Redesigning a nanobody interface against a HicA family toxin

The target is a type II toxin-antitoxin system HicA family toxin from Aphanothecaceae, and the binder is a nanobody.

Target sequence: MNYPKIRYRELEKVILSLNFISLSTEGTQKVFEHPSGALIILPDYSENQEVSPTHIAAIARILDEFNIMNKLDFETFLENSLSFSTK

Starting binder sequence: DVQLVESGGGLVHPGGSLRLSCAASGRTSSITAYGWFRQAPGKDREFVAAITNRGGYTYYADSVQGRFTISRDNDKNSVYLQMNSLKPEDTAVYYCAALERSYDKGRRKPTFYWGRGTQVTVSS

Structure prediction before any mutation:
């Protein structure tokens, strides 16, 4: 799977659209929790910073393992979201 | 090919509601998502909302989040936009769009199909 280039601002909106909530932390990490118990932890990205493909792949794995969205659907969802926002 | 026909536009007071419909026909099997865009006079066309065919996942522009709801009826091959709490700045021509995924030389390339649009006017 080849994920599109995505900035943190865009990825955060995608995560929140899947019913995650942002959690406050004492550190600089970005932490999101889903009602299923899934947890996404990312480093301190700035809004416009491109997200590493490694972190995108980790999110895809978490979504699939917790039955939130399978990996193929996640790849397509990212592509569609970016296509719509840049059109 | 894919044809899209919008309906449901009209004139409404601020705070009111409208429901837009989009009927899709033709070769729809390769469509991966449907969406709505809008264009106000003198402004660029902007994204409003989208829904995926698989899983029904939705995505919204910040300006409409919480007020608009996109939905799909697979049986009728139709897409809807429920617009609540309308504001004068929502005045625009609303276009239905369909997104097809294709490859060109090993790269994925989006192709959009567009309807003719339906006018929504929110008069203060």
């Amino acid at each position: 799977m080849n994920y599109p280039k995505i900035r943190y601002r865009e990825l955060e909106k995608v995560i929140l659209s899947l019913n995650f909530i942002s959690l406050s932390t004492e550190g600089t990490q970005k932490v999101f929790e889903h009602p299923s118990g899934a947890l996404i932890i990312l480093p301190d990205y700035s809004e416009n910073q491109e997200v590493s493909p490694t972190h995108i792949a980790a999110i895809a794995r978490i979504l699939d393992e917790f039955n939130i969205m399978n990996k193929l659907d996640f790849e397509t969802f990212l592509e569609n979201s970016l296509s719509f926002s840049t059109k | 090919d894919v044809q899209l026909v919008e309906s449901g536009g009209g004139l409404v007071h601020p705070g009111g509601s409208l429901r837009l419909s989009c009927a899709a026909s033709g070769r729809t099997s390769s469509i991966t998502a449907y969406g709505w865009f809008r264009q106000a006079p003198g402004k660029d066309r902007e994204f409003v909302a989208a829904i995926t065919n698989r899983g029904g996942y939705t995505y919204y522009a910040d300006s409409v989040q919480g007020r608009f709801t996109i939905s799909r009826d697979n049986d009728k091959n139709s897409v809807y936009l429920q617009m609540n709490s309308l504001k004068p700045e929502d005045t625009a021509v609303y276009y239905c769009a369909a997104l097809e995924r294709s490859y060109d030389k090993g790269r994925r390339k989006p192709t959009f199909y567009w309807g003719r649009g339906t006018q929504v006017t929110v008069s203060s």

Structures and outcomes alike were computed, not measured, including every judgment of whether a change strengthened, weakened or preserved binding.

The first round made two substitutions, Y59L and P110K. In the starting design, Tyr59 in CDR2 lay against the target's Lys13 and Ser81, while Pro110 in CDR3 only grazed the target's Ser83. After Y59L and P110K, the binder was predicted to show a gain in affinity over the starting design. Leu59 kept both of the tyrosine's neighbors and Lys110 still just reached Ser83, although binder Tyr57 lost a hydrogen bond to the backbone of the target's Ile68. Perhaps a compact, greasy side chain suits position 59 better than a bulky phenol, but the two changes were not separated. Both were carried forward.

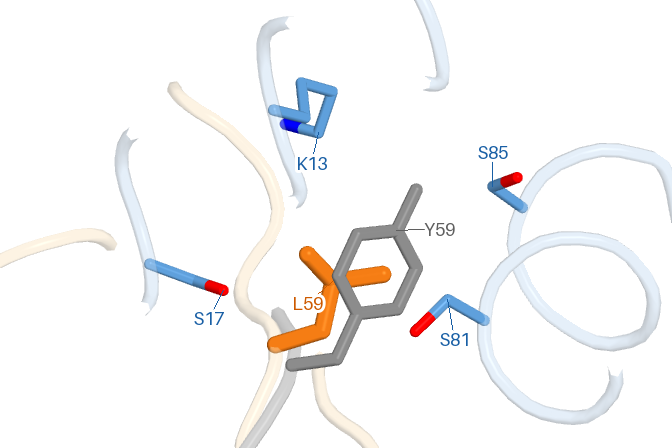
Close-up of Y59L, with the old side chain in gray, the new one in orange and target residues Lys13, Ser17, Ser81 and Ser85 in blue. Here and below, any dashes link polar atoms that lie close in one sampled model; some don't hold up in repeat predictions, and the text doesn't count them.

The second round tested G106N alone. Gly106, in CDR3, had no steady contact with the target. Modeling suggested that, upon G106N, the binder retained its affinity for the target. Asn106 made no steady contact either, which fits a position facing away from the interface. The substitution was not kept.

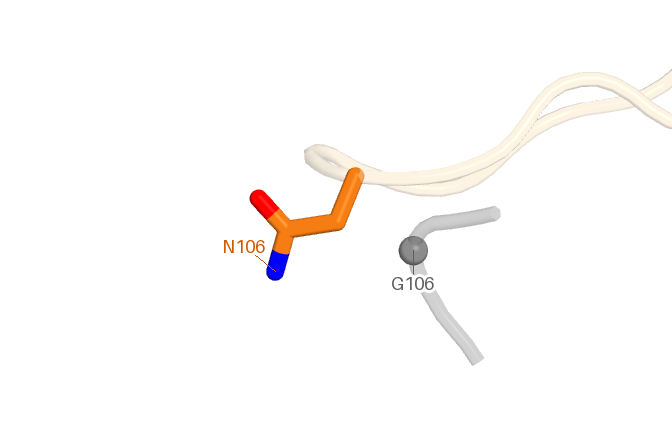
Close-up of G106N, with the old binder laid onto the new pose and no target residue near enough to be drawn.

The third round combined Y34T, T52R and L59Y, the last restoring the original tyrosine. In the best design so far, Tyr34 in CDR1 skimmed the target's Phe84, Thr52 in CDR2 packed on Phe77, and Leu59 sat against Lys13 and Ser81. With Y34T, T52R and L59Y made together, binding to the target was predicted to be much poorer. The model gave no placement reliable enough to read new contacts from. One possible reason is that a large, charged arginine fits badly beside Phe77, but the three changes cannot be told apart. None was kept.

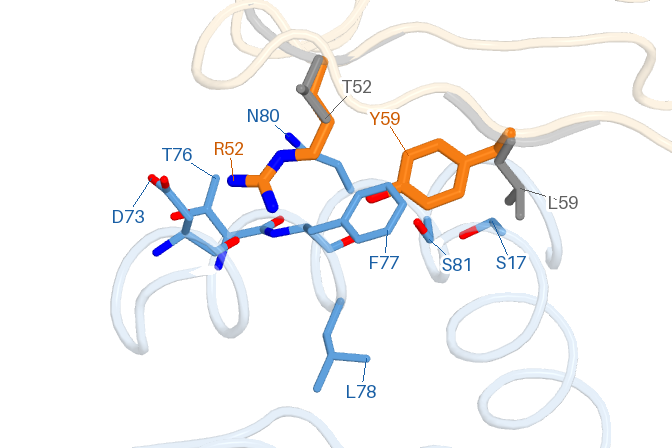
Close-up of L59Y and T52R, with the variant laid onto the earlier design's pose near target residues Ser17, Asp73, Thr76, Phe77, Leu78, Asn80 and Ser81.

The fourth round made T32N, A50W and R101Y. Thr32 in CDR1 hydrogen-bonded to the target's Asn80, Ala50 in CDR2 touched Phe84, and Arg101 in CDR3 packed on Glu79 and hydrogen-bonded to Ser83. Here's the takeaway for T32N, A50W and R101Y: predicted binding improved. Asn32 kept the bond to Asn80. Trp50 spread over Phe77, Asn80, Ser81 and Phe84, and Tyr101 packed on Glu79 while hydrogen-bonding to Asn80 through both its side chain and its backbone. The likeliest contributor is the broad aromatic surface of Trp50, though the credit is shared. All three were carried forward.

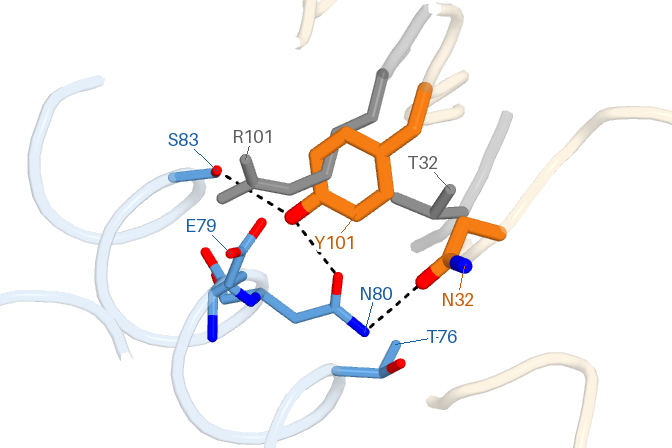
Close-up of R101Y and T32N, with target residues Thr76, Glu79, Asn80 and Ser83.

The fifth round brought together R54S, L59Y and F112I. In CDR2, Arg54 formed a salt bridge with the target's Asp73, and Leu59 now packed on Lys13 and Phe77. In CDR3, Phe112 lay against Ser83, Phe84 and Lys87. As a result of R54S, L59Y and F112I, affinity toward the target was predicted to be largely lost. No trustworthy pose remained from which to list contacts. Serine has no charge to offer Asp73, which may be part of the cause, but the round does not say which change did the harm. All three were dropped.

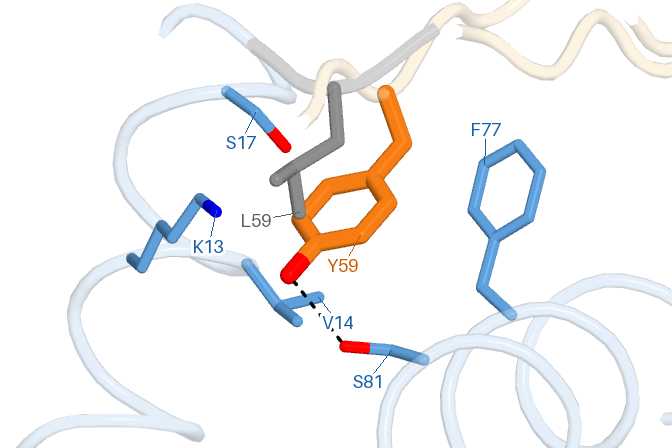
Close-up of L59Y, with target residues Lys13, Val14, Ser17, Phe77 and Ser81.

The sixth round made a single substitution, F112L. Phe112 still packed on the target's Ser83, Phe84 and Lys87. After F112L, the binder was predicted to show a severe loss in affinity relative to the best design so far. The model could not place the variant with confidence. Because nothing else changed, the loss belongs to this position: leucine is greasy too, so the flat aromatic ring itself probably matters beside Phe84 and Lys87. Phe112 stayed.

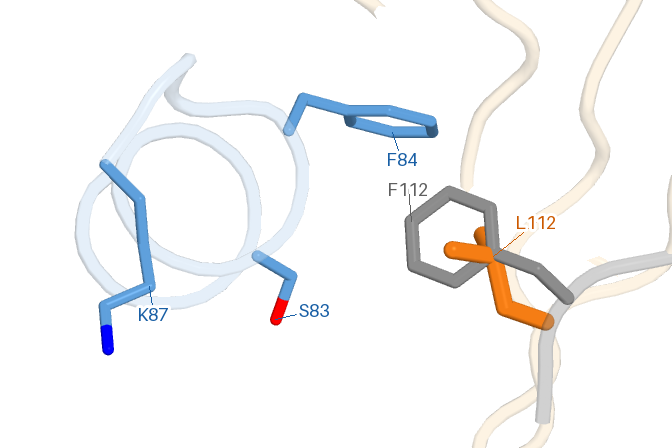
Close-up of F112L, with target residues Ser83, Phe84 and Lys87.

The seventh round paired Y34N with Y57W. Tyr34 only brushed the target's Phe84, whereas Tyr57 in CDR2 packed on Met69, Asp73 and Phe77. Modeling suggested that, upon Y34N and Y57W, the binder gained affinity for the target. Asn34 touched Phe84 as lightly as before, while Trp57 packed on Leu18, Met69 and Phe77. Tyr101 lost its bond to the backbone of Asn80. The larger aromatic surface of tryptophan may suit this greasy patch, though the pair was not split. Both were carried forward.

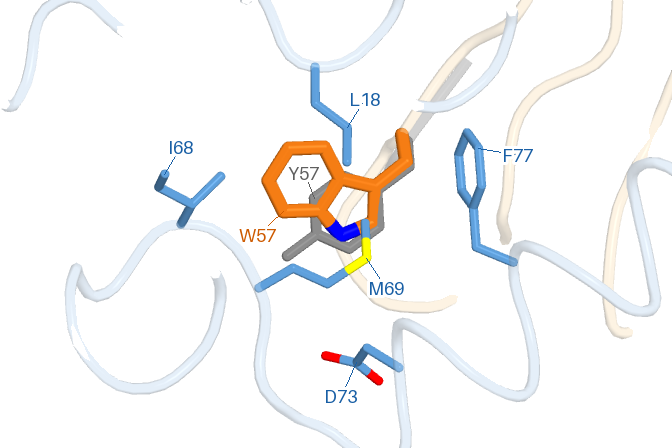
Close-up of Y57W, with target residues Leu18, Ile68, Met69, Asp73 and Phe77.

The eighth round made G35T and L99M. Gly35, in CDR1, came only marginally close to the target's Phe84, and Leu99, in CDR3, packed on Asn80 and Phe84. With G35T and L99M in place, binding to the target was predicted to be far poorer. No dependable pose emerged. Glycine has no side chain, so threonine may have crowded a tight spot near Phe84, but the effect of L99M cannot be separated out. Neither was kept.

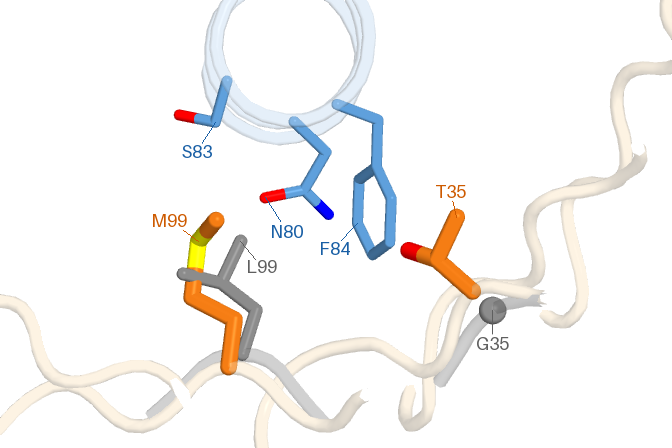
Close-up of L99M and G35T, with the variant laid onto the earlier design's pose near target residues Asn80, Ser83 and Phe84.

The ninth round made R54H and Y101R. Arg54 held its salt bridge with the target's Asp73, and Tyr101 hydrogen-bonded to Asn80. Here's the takeaway for R54H and Y101R: predicted binding deteriorated. His54 kept only a hydrogen bond to Asp73. Arg101 gained a salt bridge with Glu79 and still bonded to Asn80, but Asn32 lost its bond to Asn80 and Leu99 its packing there. A plausible reading is that the new charge pair did not repay what was lost around it. Neither was kept.

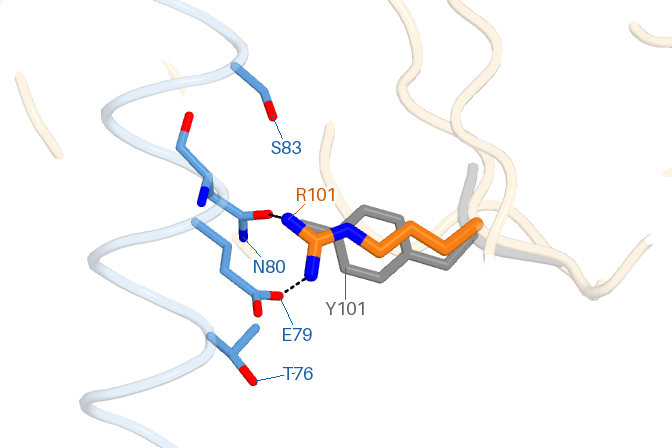
Close-up of Y101R, with target residues Thr76, Glu79, Asn80 and Ser83.

The tenth round made T52R and W57Y. Thr52 at this stage had only slight contact with the target's Phe77 and Asn80, while Trp57 packed on Leu18, Met69 and Phe77. As a result of T52R and W57Y, affinity toward the target was predicted to be lost by a wide margin. The new contacts could not be read with any confidence. Trading tryptophan for tyrosine gives up aromatic surface, which may have contributed alongside the arginine. Neither was kept.

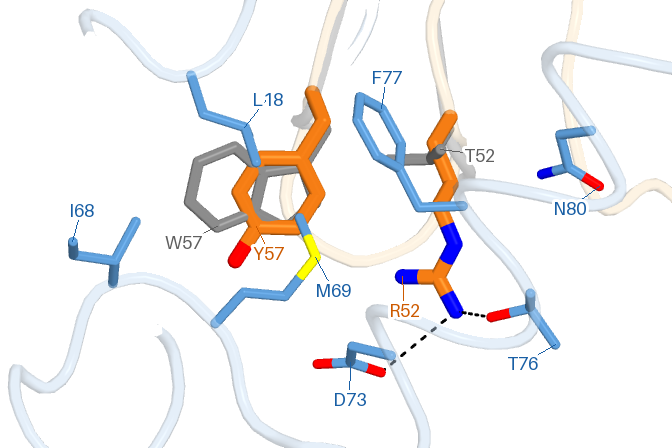
Close-up of W57Y and T52R, with target residues Leu18, Ile68, Met69, Asp73, Thr76, Phe77 and Asn80.

The eleventh round made L59M and L99D. Leu59 packed on the target's Val14 and Phe77, and Leu99 on Asn80 and Phe84. After L59M and L99D, the binder was predicted to show a steep loss in affinity relative to the best design so far. Met59 packed on Lys13, Val14 and Phe77, but Asp99 reached only Phe84. Tyr101 exchanged its bond to Asn80 for one to Glu79, Lys110 gained a bond to the backbone of Glu79, and Asp62 lost a salt bridge with Lys13. A charged aspartate probably sits poorly against Phe84, where leucine had been. Neither was kept.

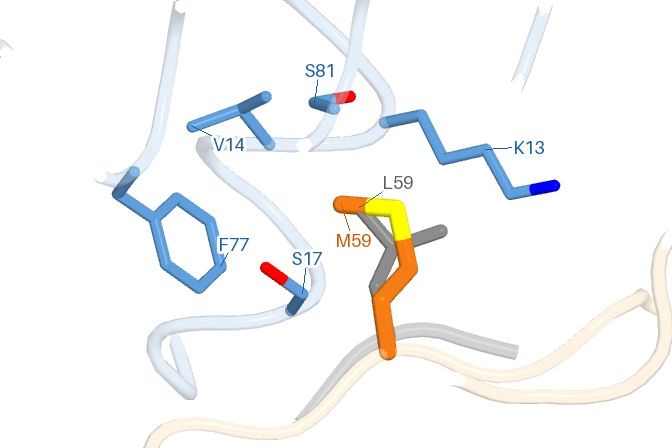
Close-up of L59M, with target residues Lys13, Val14, Ser17, Phe77 and Ser81.

The twelfth round tested N53L alone. Asn53, in CDR2, had no steady contact with the target. Modeling suggested that, upon N53L, the binder gained affinity for the target. Leu53 made no steady contact either, but its neighbor Arg54 now packed on the target's Asp73. The substitution may act indirectly, through the shape of the loop, though the contacts do not prove it. N53L was carried forward.

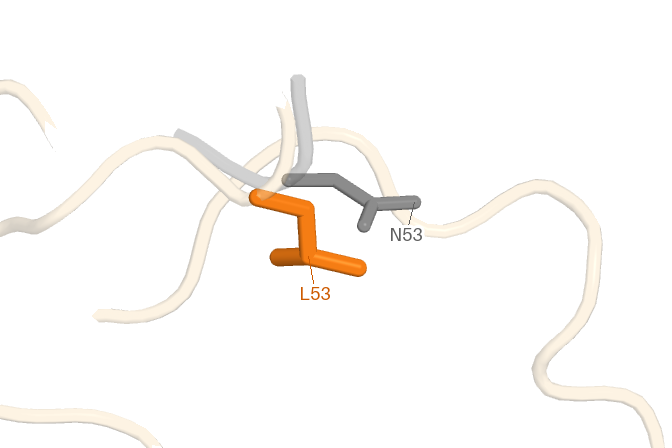
Close-up of N53L, with no target residue near enough to be drawn.

The thirteenth round made W50A, Y101R and F112G. Trp50 covered the target's Phe77, Asn80, Ser81 and Phe84, Tyr101 hydrogen-bonded to Asn80, and Phe112 packed on Ser83, Phe84 and Lys87. With W50A, Y101R and F112G made together, binding to the target was predicted to be drastically poorer. The variant had no pose worth interpreting. Two large aromatic side chains were removed at once, a likely reason, though their shares are unknown. None was kept.

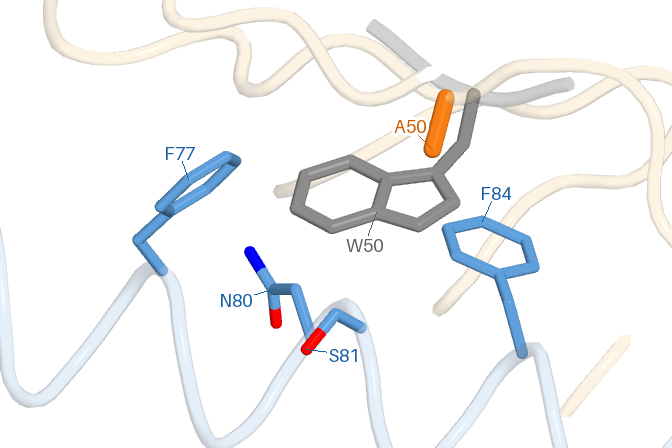
Close-up of W50A, with target residues Phe77, Asn80, Ser81 and Phe84.

The fourteenth round made N32H and W57Y. Asn32 hydrogen-bonded to the target's Asn80, and Trp57 packed on Leu18, Met69, Asp73 and Phe77. Here's the takeaway for N32H and W57Y: predicted binding deteriorated sharply. Again the model offered no reliable contacts. Histidine is bulkier than asparagine and tyrosine smaller than tryptophan, so either position may have fitted less well. Neither was kept.

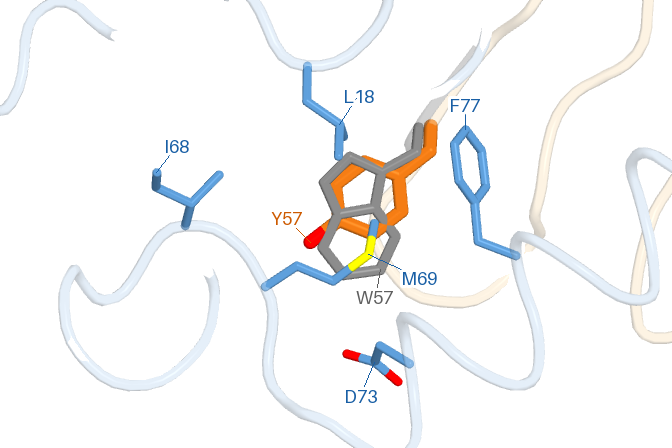
Close-up of W57Y, with target residues Leu18, Ile68, Met69, Asp73 and Phe77.

The fifteenth round tested E100T alone. Glu100, in CDR3, had no steady contact with the target. As a result of E100T, affinity toward the target was predicted to be gained. Thr100 made no steady contact either. Elsewhere, Leu59 gained packing on the target's Ser17 but lost it on Phe77, and Asp62 lost its salt bridge with Lys13. These shifts do not explain the gain. E100T was carried forward.

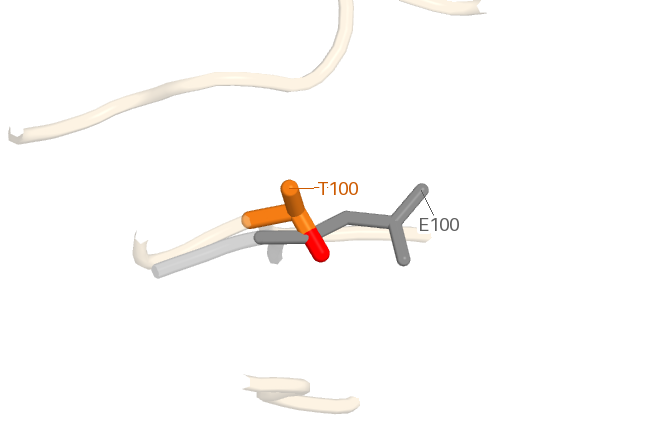
Close-up of E100T, with no target residue near enough to be drawn.

The sixteenth round tested T52V alone. Thr52 packed on the target's Phe77. After T52V, the binder was predicted to show a large loss in affinity relative to the best design so far. Yet Val52 still packed on Phe77, and the backbone of Tyr60 gained a hydrogen bond to Lys13, while Arg54 lost its packing on Asp73. Valine is close to threonine in size but lacks the hydroxyl, so that polar group may matter; the contacts alone do not account for so large a drop. Thr52 stayed.

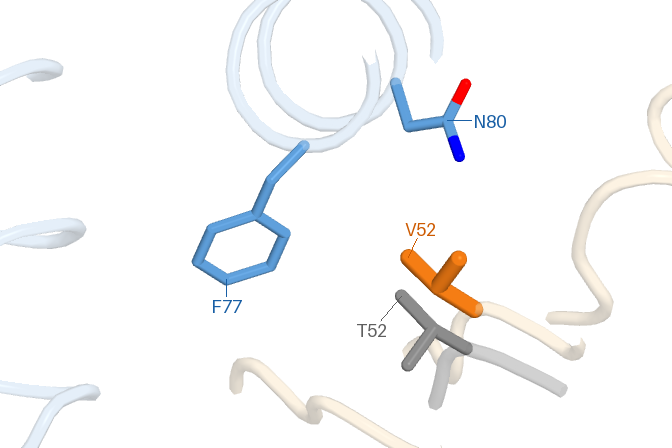
Close-up of T52V, with target residues Phe77 and Asn80.

The seventeenth round made W57Y, L59Y and Y101R, returning three positions to their starting residues. Trp57 packed on the target's Leu18, Met69, Asp73 and Phe77, Leu59 on Lys13, Val14 and Ser17, and Tyr101 hydrogen-bonded to Asn80. With W57Y, L59Y and Y101R in place, modeling pointed to far poorer binding. No confident contacts could be listed. The likely reason is poorer packing at positions 57 and 59, but the round does not divide the blame. None was kept.

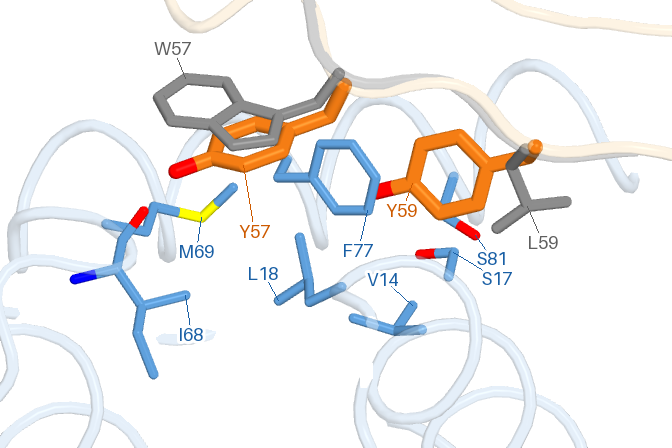
Close-up of L59Y and W57Y, with the variant laid onto the earlier design's pose near target residues Val14, Ser17, Leu18, Ile68, Met69, Phe77 and Ser81.

The eighteenth round made W50A, T52R and W57Y. Trp50 packed on the target's Phe77, Asn80, Ser81 and Phe84, Thr52 on Phe77, and Trp57 on Leu18, Met69, Asp73 and Phe77. Modeling suggested that, upon W50A, T52R and W57Y, the binder lost much of its affinity for the target. Ala50 touched only Phe84, and Tyr57 no longer reached Asp73. Arg52 packed on Asp73, Thr76 and Phe77 and formed a salt bridge with Asp73. Leu59 exchanged Val14 and Ser17 for Ser81, and Asp62 regained its salt bridge with Lys13. The added charge pairs probably could not make up for the lost aromatic packing. None was kept.

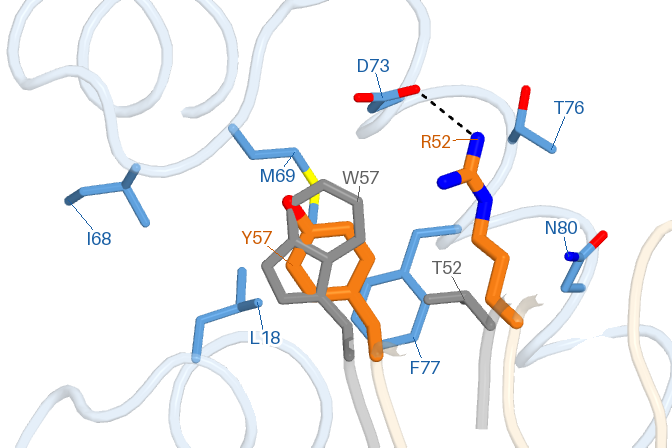
Close-up of W57Y and T52R, with target residues Leu18, Ile68, Met69, Asp73, Thr76, Phe77 and Asn80.

The overall best was therefore the design that emerged from the fifteenth round, predicted to bind far better than the start. It carries T32N, Y34N, A50W, N53L, Y57W, Y59L, E100T, R101Y and P110K.

Final binder sequence: DVQLVESGGGLVHPGGSLRLSCAASGRTSSINANGWFRQAPGKDREFVAWITLRGGWTLYADSVQGRFTISRDNDKNSVYLQMNSLKPEDTAVYYCAALTYSYDKGRRKKTFYWGRGTQVTVSS

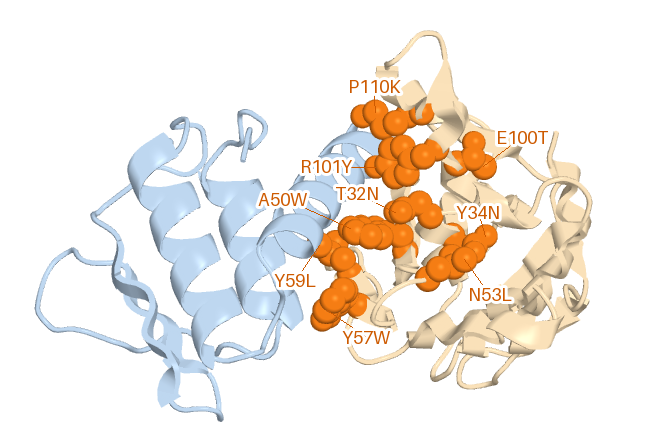
The whole final complex, with the target in pale blue, the binder in pale orange and the side chains that differ from the start shown as orange spheres.

What this target wants from a binder, as far as the predictions go, is first of all aromatic surface against its own greasy patches. The clearest case is position 112, where a phenylalanine meets the target's Ser83, Phe84 and Lys87; leucine alone was enough to spoil the predicted binding. Tryptophan is favored at position 50, over Phe77, Asn80, Ser81 and Phe84, and at position 57, over Leu18, Met69, Asp73 and Phe77, although both were only ever changed in company.

Position 59 favors leucine over tyrosine beside Lys13, Val14 and Ser17, and position 99 favors leucine against Asn80 and Phe84, again with the doubt that comes from combined changes. Position 52 favors threonine: valine failed there on its own, and arginine appeared only in losing combinations. Near Asn80, asparagine at 32 and tyrosine at 101 supply hydrogen bonds. Arginine at 54 pairs with Asp73, and lysine at 110 ends up in a salt bridge with Glu79, though neither was tested alone.

The predictions advise against trading aromatic packing for extra charge. New salt bridges at positions 52 and 101 came with poorer predicted binding, and the one between Asp62 and Lys13 came and went without tracking the outcome. Finally, positions without direct contact still deserve testing: N53L and E100T each helped alone in the predictions, while G106N made no real difference.